Target, the chemotaxis phosphatase CheX-like domain-containing protein from Pirellulaceae: MSRPAIEVIDEEFSNAISELFDFYCDSEIQPKIMTRRESAELLHCEADACCTNKEMVTSSIGICGSGLRCSIGLLTHAQTISKLCQGSAQCPTDWAGELANQLAGRFKNRIAAYDVSCQMGLPVSVRGLQLGFTTGCDQQTIQAVRLDFGVVIVLLHVNVDPALSWEHHPDLVSADEGSLHFF

Starting design, a 67-residue minibinder: FEYIRIIVRMDVDGRKVWARVLVPPEDVPEEARNLVQMNRNFYSHADSLEIESVELETVELTEEELN

Co-folded model of the target and the binder:
């Protein structure tokens, strides 16, 4: 059964976000995925509110495939990402890049079930004060994740043919015949 | 503390989009490139791109912001 690709992307992006934050937030941290309206309102306030000088970090990564071009971005305070990612002593830009890479990888793995082959670029990170950019552009999805210690804003930009449809292939990652198709 | 404001502007299909950040002066070359690339990641096509503003600003930080 075929589905519009944009519908699948929207659904699987949300699932990838949930999966990622469930992985980083063990039983003690309860992430709350906000609605898209709430997220858009929050990003607008963050993008325009330059009165605090707490350091921010963003990271973005591109994904290209047959008929799909998109990018995934993260925007958060440096303190928030440092608390979320409690690994070896890494700077916030390294953690932001790592999270962006993992989010993109989880998204890529999820759409692999629709026989979509795509490649990920390398993350690009920016760190500084009063970081801001244009929002509300076409084909932009904004989804915020609220944590006890801060907010992580996740952005998705999608360029895909609106007529493109994908078909779910439940056996693509099956161990007995469908070798793993995504490495 | 001294900071440089970097503003990148692009024309995308007749619409102007921007990104900005304040960074320490020593970080300007790298962060300017990263800011440009971030915009290019978000917009698959641009008619033009330029860095419009690089301004020295003095930013006062609170004790909390210094920690």
């Amino acid at each position: 059964m075929s589905r519009p690709a944009i519908e699948v992307i929207d659904e699987e992006f949300s699932n990838a976000i949930s999966e990622l934050f469930d992985f980083y937030c063990d039983s003690e941290i309860q992430p709350k995925i906000m609605t898209r309206r709430e997220s858009a309102e929050l990003l607008h306030c963050e993008a325009d509110a330059c009165c605090t000088n707490k350091e921010m970090v963003t990271s973005s990564i591109g994904i290209c495939g047959s008929g799909l071009r998109c990018s995934i971005g993260l925007l958060t305070h440096a303190q928030t990402i440092s608390k979320l990612c409690q690994g070896s002593a890494q700077c916030p830009t390294d953690w932001a890049g790592e999270l962006a890479n993992q989010l993109a990888g989880r998204f890529k793995n999820r759409i692999a079930a629709y026989d979509v082959s795509c490649q990920m670029g390398l993350p690009v990170s920016v760190r500084g004060l009063q970081l801001g950019f244009t929002t509300g552009c076409d084909q932009q999805t904004i989804q915020a994740v609220r944590l006890d210690f801060g907010v992580v804003i996740v952005l998705l930009h999608v360029n895909v043919d609106p007529a493109l449809s994908w078909e779910h292939h439940p056996d693509l990652v099956s161990a007995d015949e469908g070798s793993l198709h995504f490495f | 503390f001294e900071y440089i404001r970097i503003i990148v502007r692009m024309d995308v299909d007749g619409r102007k989009v921007w990104a900005r950040v304040l960074v320490p002066p020593e970080d300007v070359p790298e962060e300017a490139r990263n800011l440009v690339q971030m915009n290019r990641n978000f917009y698959s096509h641009a008619d033009s791109l330029e860095i419009e503003s690089v301004e020295l600003e003095t930013v006062e930080l609170t004790e909390e912001e210094l920690n």

The site is mostly β-strand and loop. The binder's second strand runs along target residues L129 to T134, pairing with them through backbone hydrogen bonds. Its first helix lies against target strands carrying T58, S60, V124, V126 and H157, while its tail reaches target N53 and K54. Structures and outcomes alike come from computer prediction, not measurement. Each step edits the running best binder and is compared with it.

Step 1, V17E, is expected to help. On the binder's second strand, V17 rests against target T134, whereas glutamate forms a hydrogen bond with it. Threonine offers a hydroxyl as well as a methyl group, so a polar partner plausibly suits it better. The edit joins the running best.

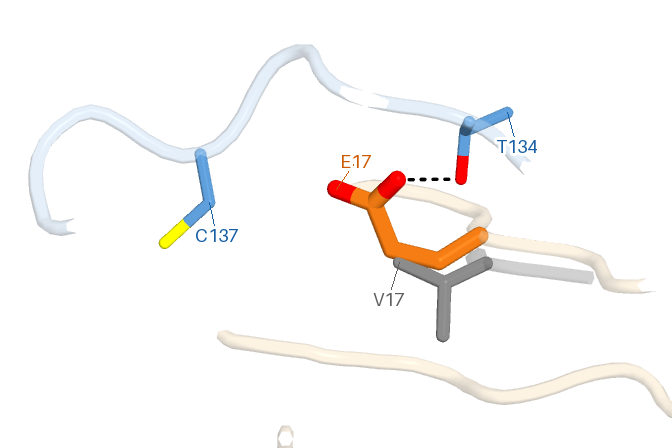
V17E beside target T134 and C137, with the old side chain gray, the new one orange and target residues blue. Here and below, any dashes link polar atoms that lie close in one sampled model; the text goes by what most predictions agree on, which may be fewer bonds.

Step 2, V59A, brings a predicted gain and is carried forward. V59, on the third strand, touches target N53, while alanine has no lasting partner. Elsewhere, hydrogen bonds appear from binder R5 to target Q130 and from the backbone of binder M38 to target S60. Trimming the side chain may let the binder settle differently, but the local contacts do not explain the gain.

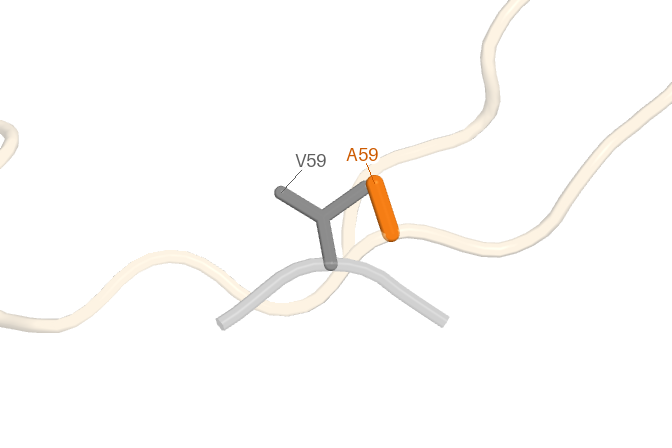
V59A, with the old binder laid onto the new pose and no target residue close enough to draw.

Step 3, R5K, ranks far lower and is dropped. From the first strand, arginine hydrogen-bonds to target Q130. Lysine keeps the charge but finds no stable contact, and binder H45 also loses its packing against target R69, C70 and H157. Arginine's reach and broad hydrogen-bonding tip may matter here more than charge alone.

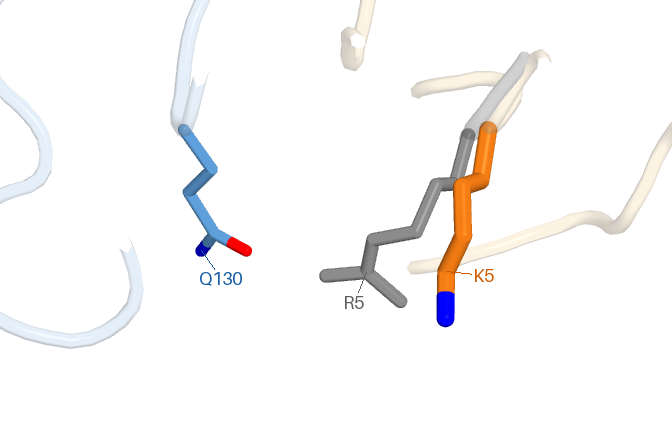
R5K near target Q130.

Step 4, L22Q, is computed to be strongly unfavorable and is discarded. L22, on the second strand, pairs its backbone with target L129 and lays its side chain against target L129 and Q130. With glutamine, the complex cannot be modelled reliably. The same backbone bond remains chemically possible, which suggests that the nonpolar side chain holds this end of the pairing in place.

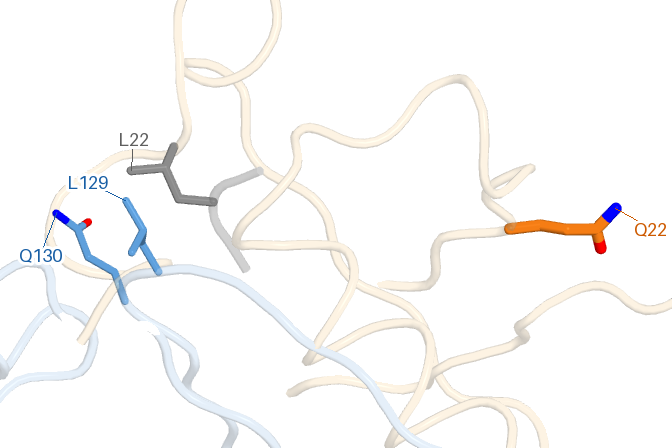
L22Q near target L129 and Q130, with the variant laid onto the earlier design's pose.

Step 5, L61F, leaves the ranking about where it is, so leucine stays. This third-strand residue only grazes target N53 and L129, and phenylalanine merely brushes target Q130. At the rim of the interface, the larger ring seems to have little to grip.

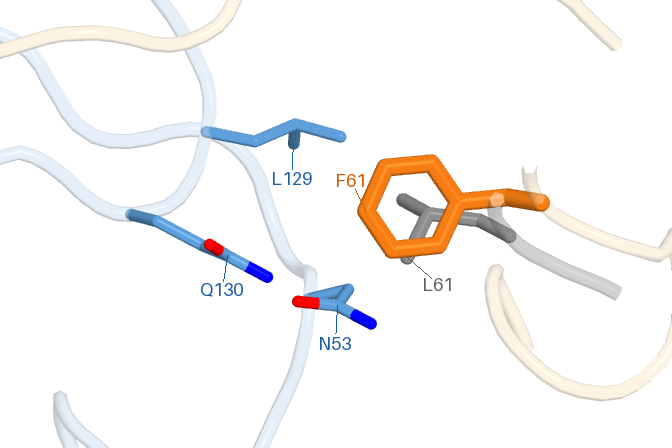
L61F with target N53, L129 and Q130.

Step 6, F42Y, is computed to be roughly neutral and is not adopted. F42, in the first helix, sits against target S60, G73, F133, L155 and H157. Tyrosine keeps the contacts with target F133, L155 and H157 and adds a hydrogen bond to target Q140, but gives up target S60 and G73. The new bond may simply offset the lost packing.

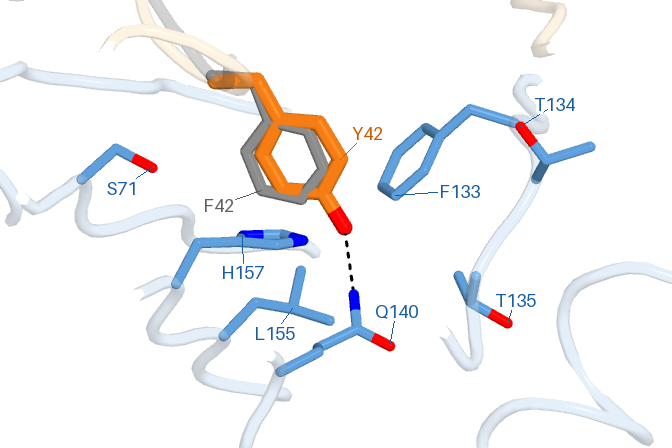
F42Y among target S71, F133, Q140, L155 and H157.

Step 7, V21A, gives a large predicted loss, and valine is retained. From the second strand, V21 nestles against target V126, G128 and L131. The alanine variant has no dependable placement on the target. Removing valine's branches probably leaves a gap in this hydrophobic cluster and weakens the strand's preference for an extended shape.

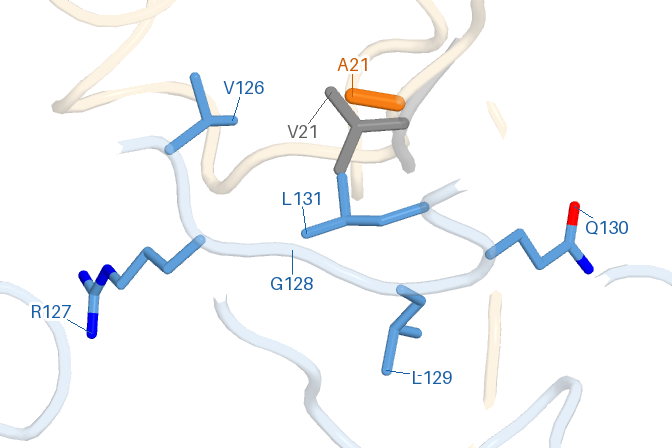
V21A beside target V126, G128 and L131.

Step 8, M38Y, is expected to hurt badly and is set aside. In the first helix, M38 contacts target T58 and V126. Tyrosine keeps these, extends to target S59, S60 and F133, and hydrogen-bonds to target T58. Meanwhile, binder R5 loses its bond to target Q130, and binder F42 shifts off target S60. The ring may disturb its neighbors, though the contacts give no clear reason for so large a loss.

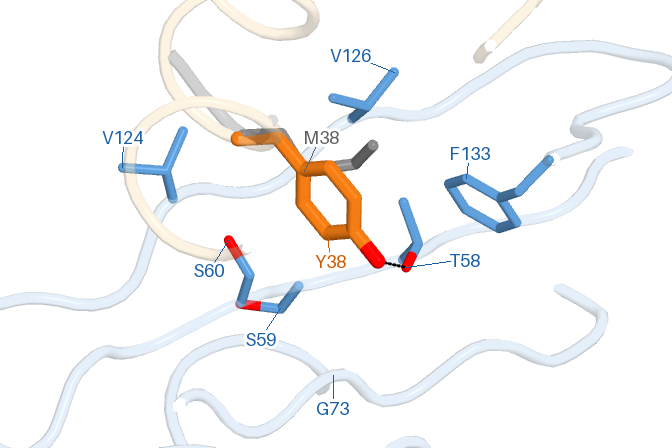
M38Y among target T58, S59, S60, V126 and F133.

Step 9, A46D, makes no appreciable predicted difference and is left behind. A46, in a binder loop, uses its backbone to hydrogen-bond to target R69. Aspartate loses that bond and forms no lasting salt bridge in its place. An opposite charge nearby does not guarantee that the two will pair.

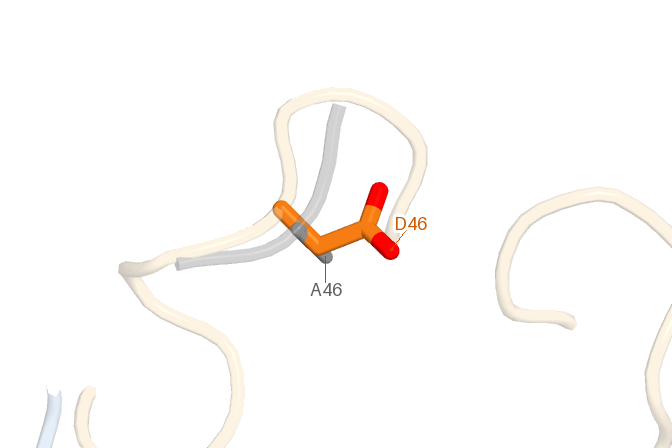
A46D, with no target residue close enough to draw.

Step 10, E31G, yields what is expected to be a much weaker binder, so glutamate remains. E31, in the first helix, hydrogen-bonds to the backbone of target R127, and glycine makes no steady contact. That bond also disappears in step 5 without penalty, so it is unlikely to be the whole explanation. Glycine's flexibility may loosen the helix that presents other interface residues.

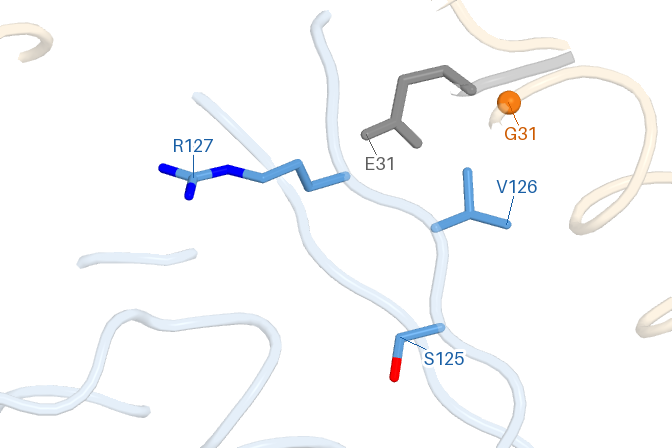
E31G near target S125, V126 and R127.

Step 11, L35V, ranks far below the running best and is rejected. L35 reaches from the first helix to target V126, and with valine no trustworthy pose emerges. Valine is also hydrophobic, but it is shorter and its branching near the backbone suits helices poorly. Either difference could undermine this contact.

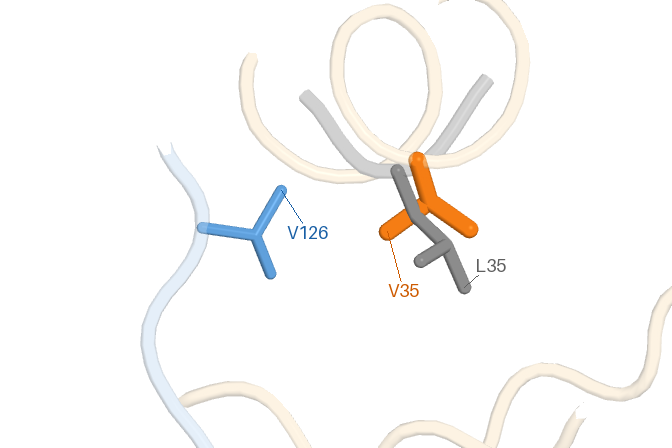
L35V facing target V126.

Step 12, W18F, is a large predicted loss and is not kept. On the second strand, tryptophan covers target G132, F133 and T134. Phenylalanine preserves the backbone bonds to target T134 but loses that packing, and binder M38 and N41 lose hydrogen bonds to target S60. The cost could lie in the uncovered surface, in these changes along the helix, or in both.

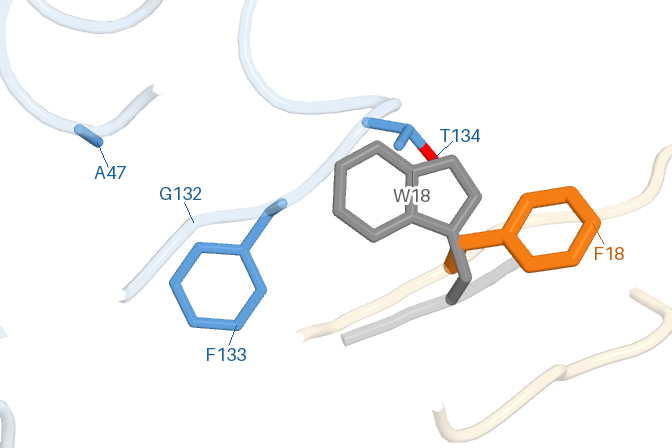
W18F near target G132, F133 and T134.

Step 13, M38W, is computed to be favorable and becomes the running best. Where methionine touches target T58 and V126, tryptophan also spreads over target S59, S60, V124 and F133 and hydrogen-bonds to target T58. Its broad ring system appears to fill the space between the helix and the target sheet. Tyrosine makes nearly the same contacts, apart from target V124, yet fares much worse, so precise fit probably matters more than aromatic character.

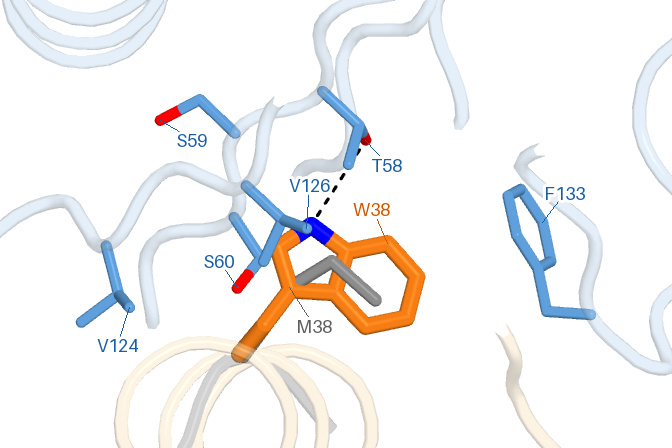
M38W among target T58, S59, S60, V124, V126 and F133.

Step 14, R20M, is expected to hurt, and arginine stays. R20, on the second strand, touches target G132 and pairs with its backbone. Methionine does both and adds contact with target Q130, but binder V21 loses target G128 and binder L35 loses target V126. Those slips may account for the result. So might the loss of positive charge near target D48, although no salt bridge is seen there.

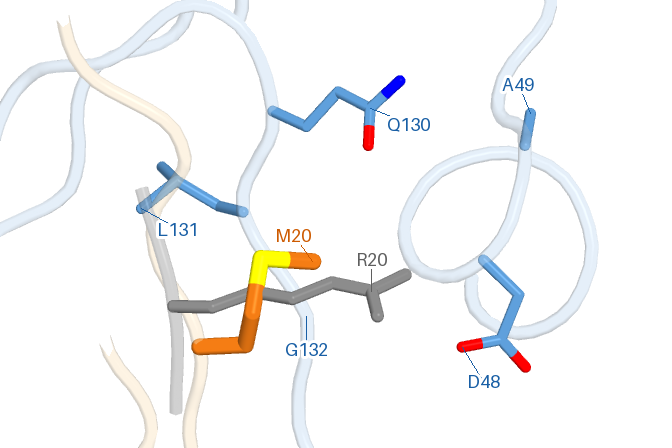
R20M near target D48, Q130 and G132.

Step 15, F42G, is computed to be highly unfavorable and is abandoned. In the running best, F42 lies against target G73, F133, L155 and H157, with a backbone bond to target S71. Glycine leaves the binding pose uncertain. Since tyrosine is tolerated, the likely need is for a bulky ring to fill this space, and glycine may also destabilize the helix.

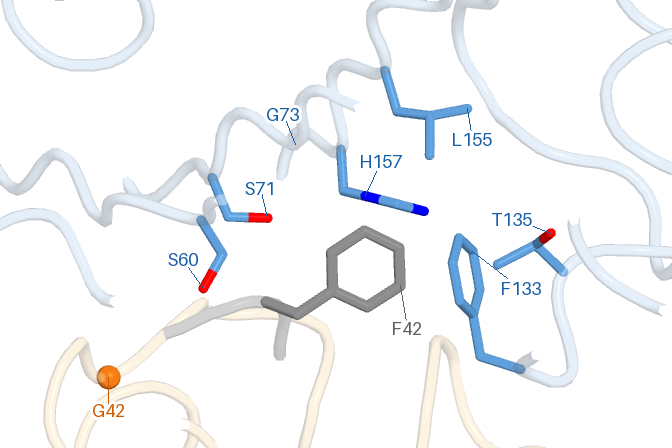
F42G near target S71, G73, F133, L155 and H157, with the variant laid onto the earlier design's pose.

Step 16, W18L, ranks about level with the running best, which keeps its tryptophan. Like phenylalanine, leucine retains the backbone bonds to target T134 and loses the packing on target G132, F133 and T134. Lost packing alone therefore cannot explain step 12. This time the other contacts hold, perhaps because binder W38 now steadies the helix, but the two edits are made in different backgrounds and the cause stays open.

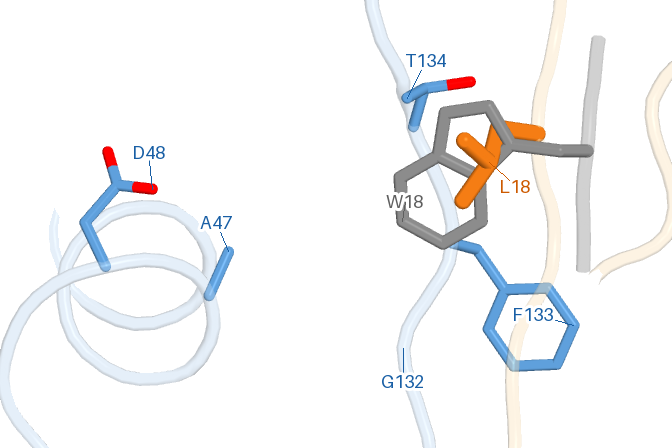
W18L near target G132, F133 and T134.

Step 17, R20K, produces neither a clear predicted gain nor a loss, and is not taken up. Lysine gives up the side-chain contact with target G132 while keeping the backbone pairing. Set beside methionine, which keeps that contact yet ranks lower, this suggests that a long, positively charged side chain matters more here than packing.

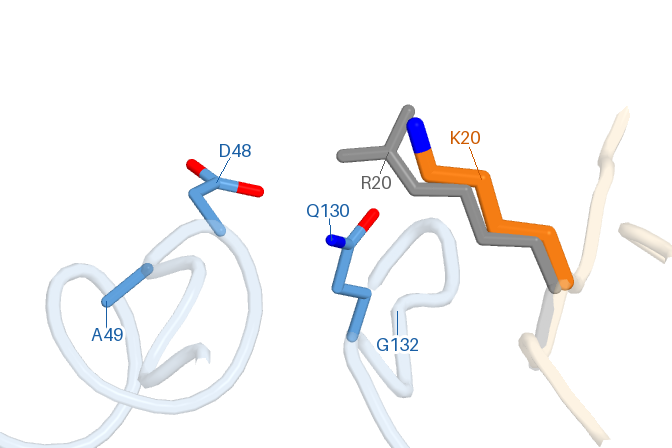
R20K near target D48, Q130 and G132.

The best design overall is V17E+V59A+M38W. It ranks far above the starting design, and its interface is predicted with confidence.

Final design: FEYIRIIVRMDVDGRKEWARVLVPPEDVPEEARNLVQWNRNFYSHADSLEIESVELETAELTEEELN

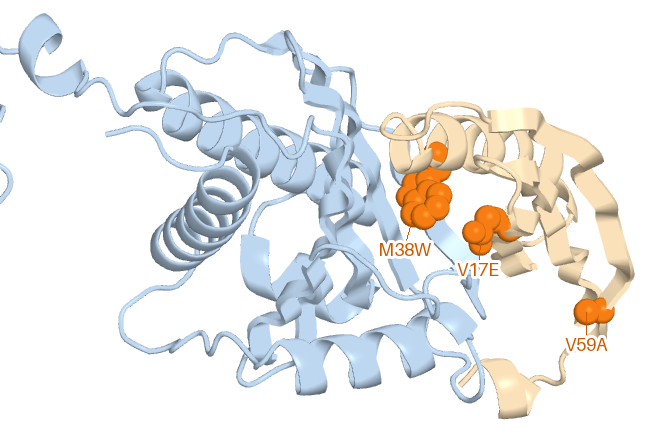
The final complex, with the target pale blue, the binder pale orange and the side chains that differ from the start as orange spheres.

For this target, the predictions favor a binder whose strand pairs with the backbone of target L129, G132 and T134, supported by well-fitted hydrophobic side chains. On the binder, V21 and L35 meet the patch around target V126, and L22 lies against target L129. Tryptophan is preferred at binder position 38, spanning target T58, S60, V124 and F133, and phenylalanine or tyrosine at position 42, against target F133, L155 and H157.

Around that core, the favored binder residues are arginine at 5 for target Q130, glutamate at 17 for target T134, arginine or lysine at 20, and a small alanine at 59. Tryptophan suits position 18, where leucine is tolerated alongside W38. Positions 46 and 61 appear forgiving, on one edit each.

The predictions argue against shrinking binder V21 or L35, making L22 polar, removing the charge at 20, or putting glycine at 31 or 42. They also warn against assuming that similar side chains are interchangeable: R5K, W18F and tyrosine at 38 are each expected to hurt badly in the designs where they are tried.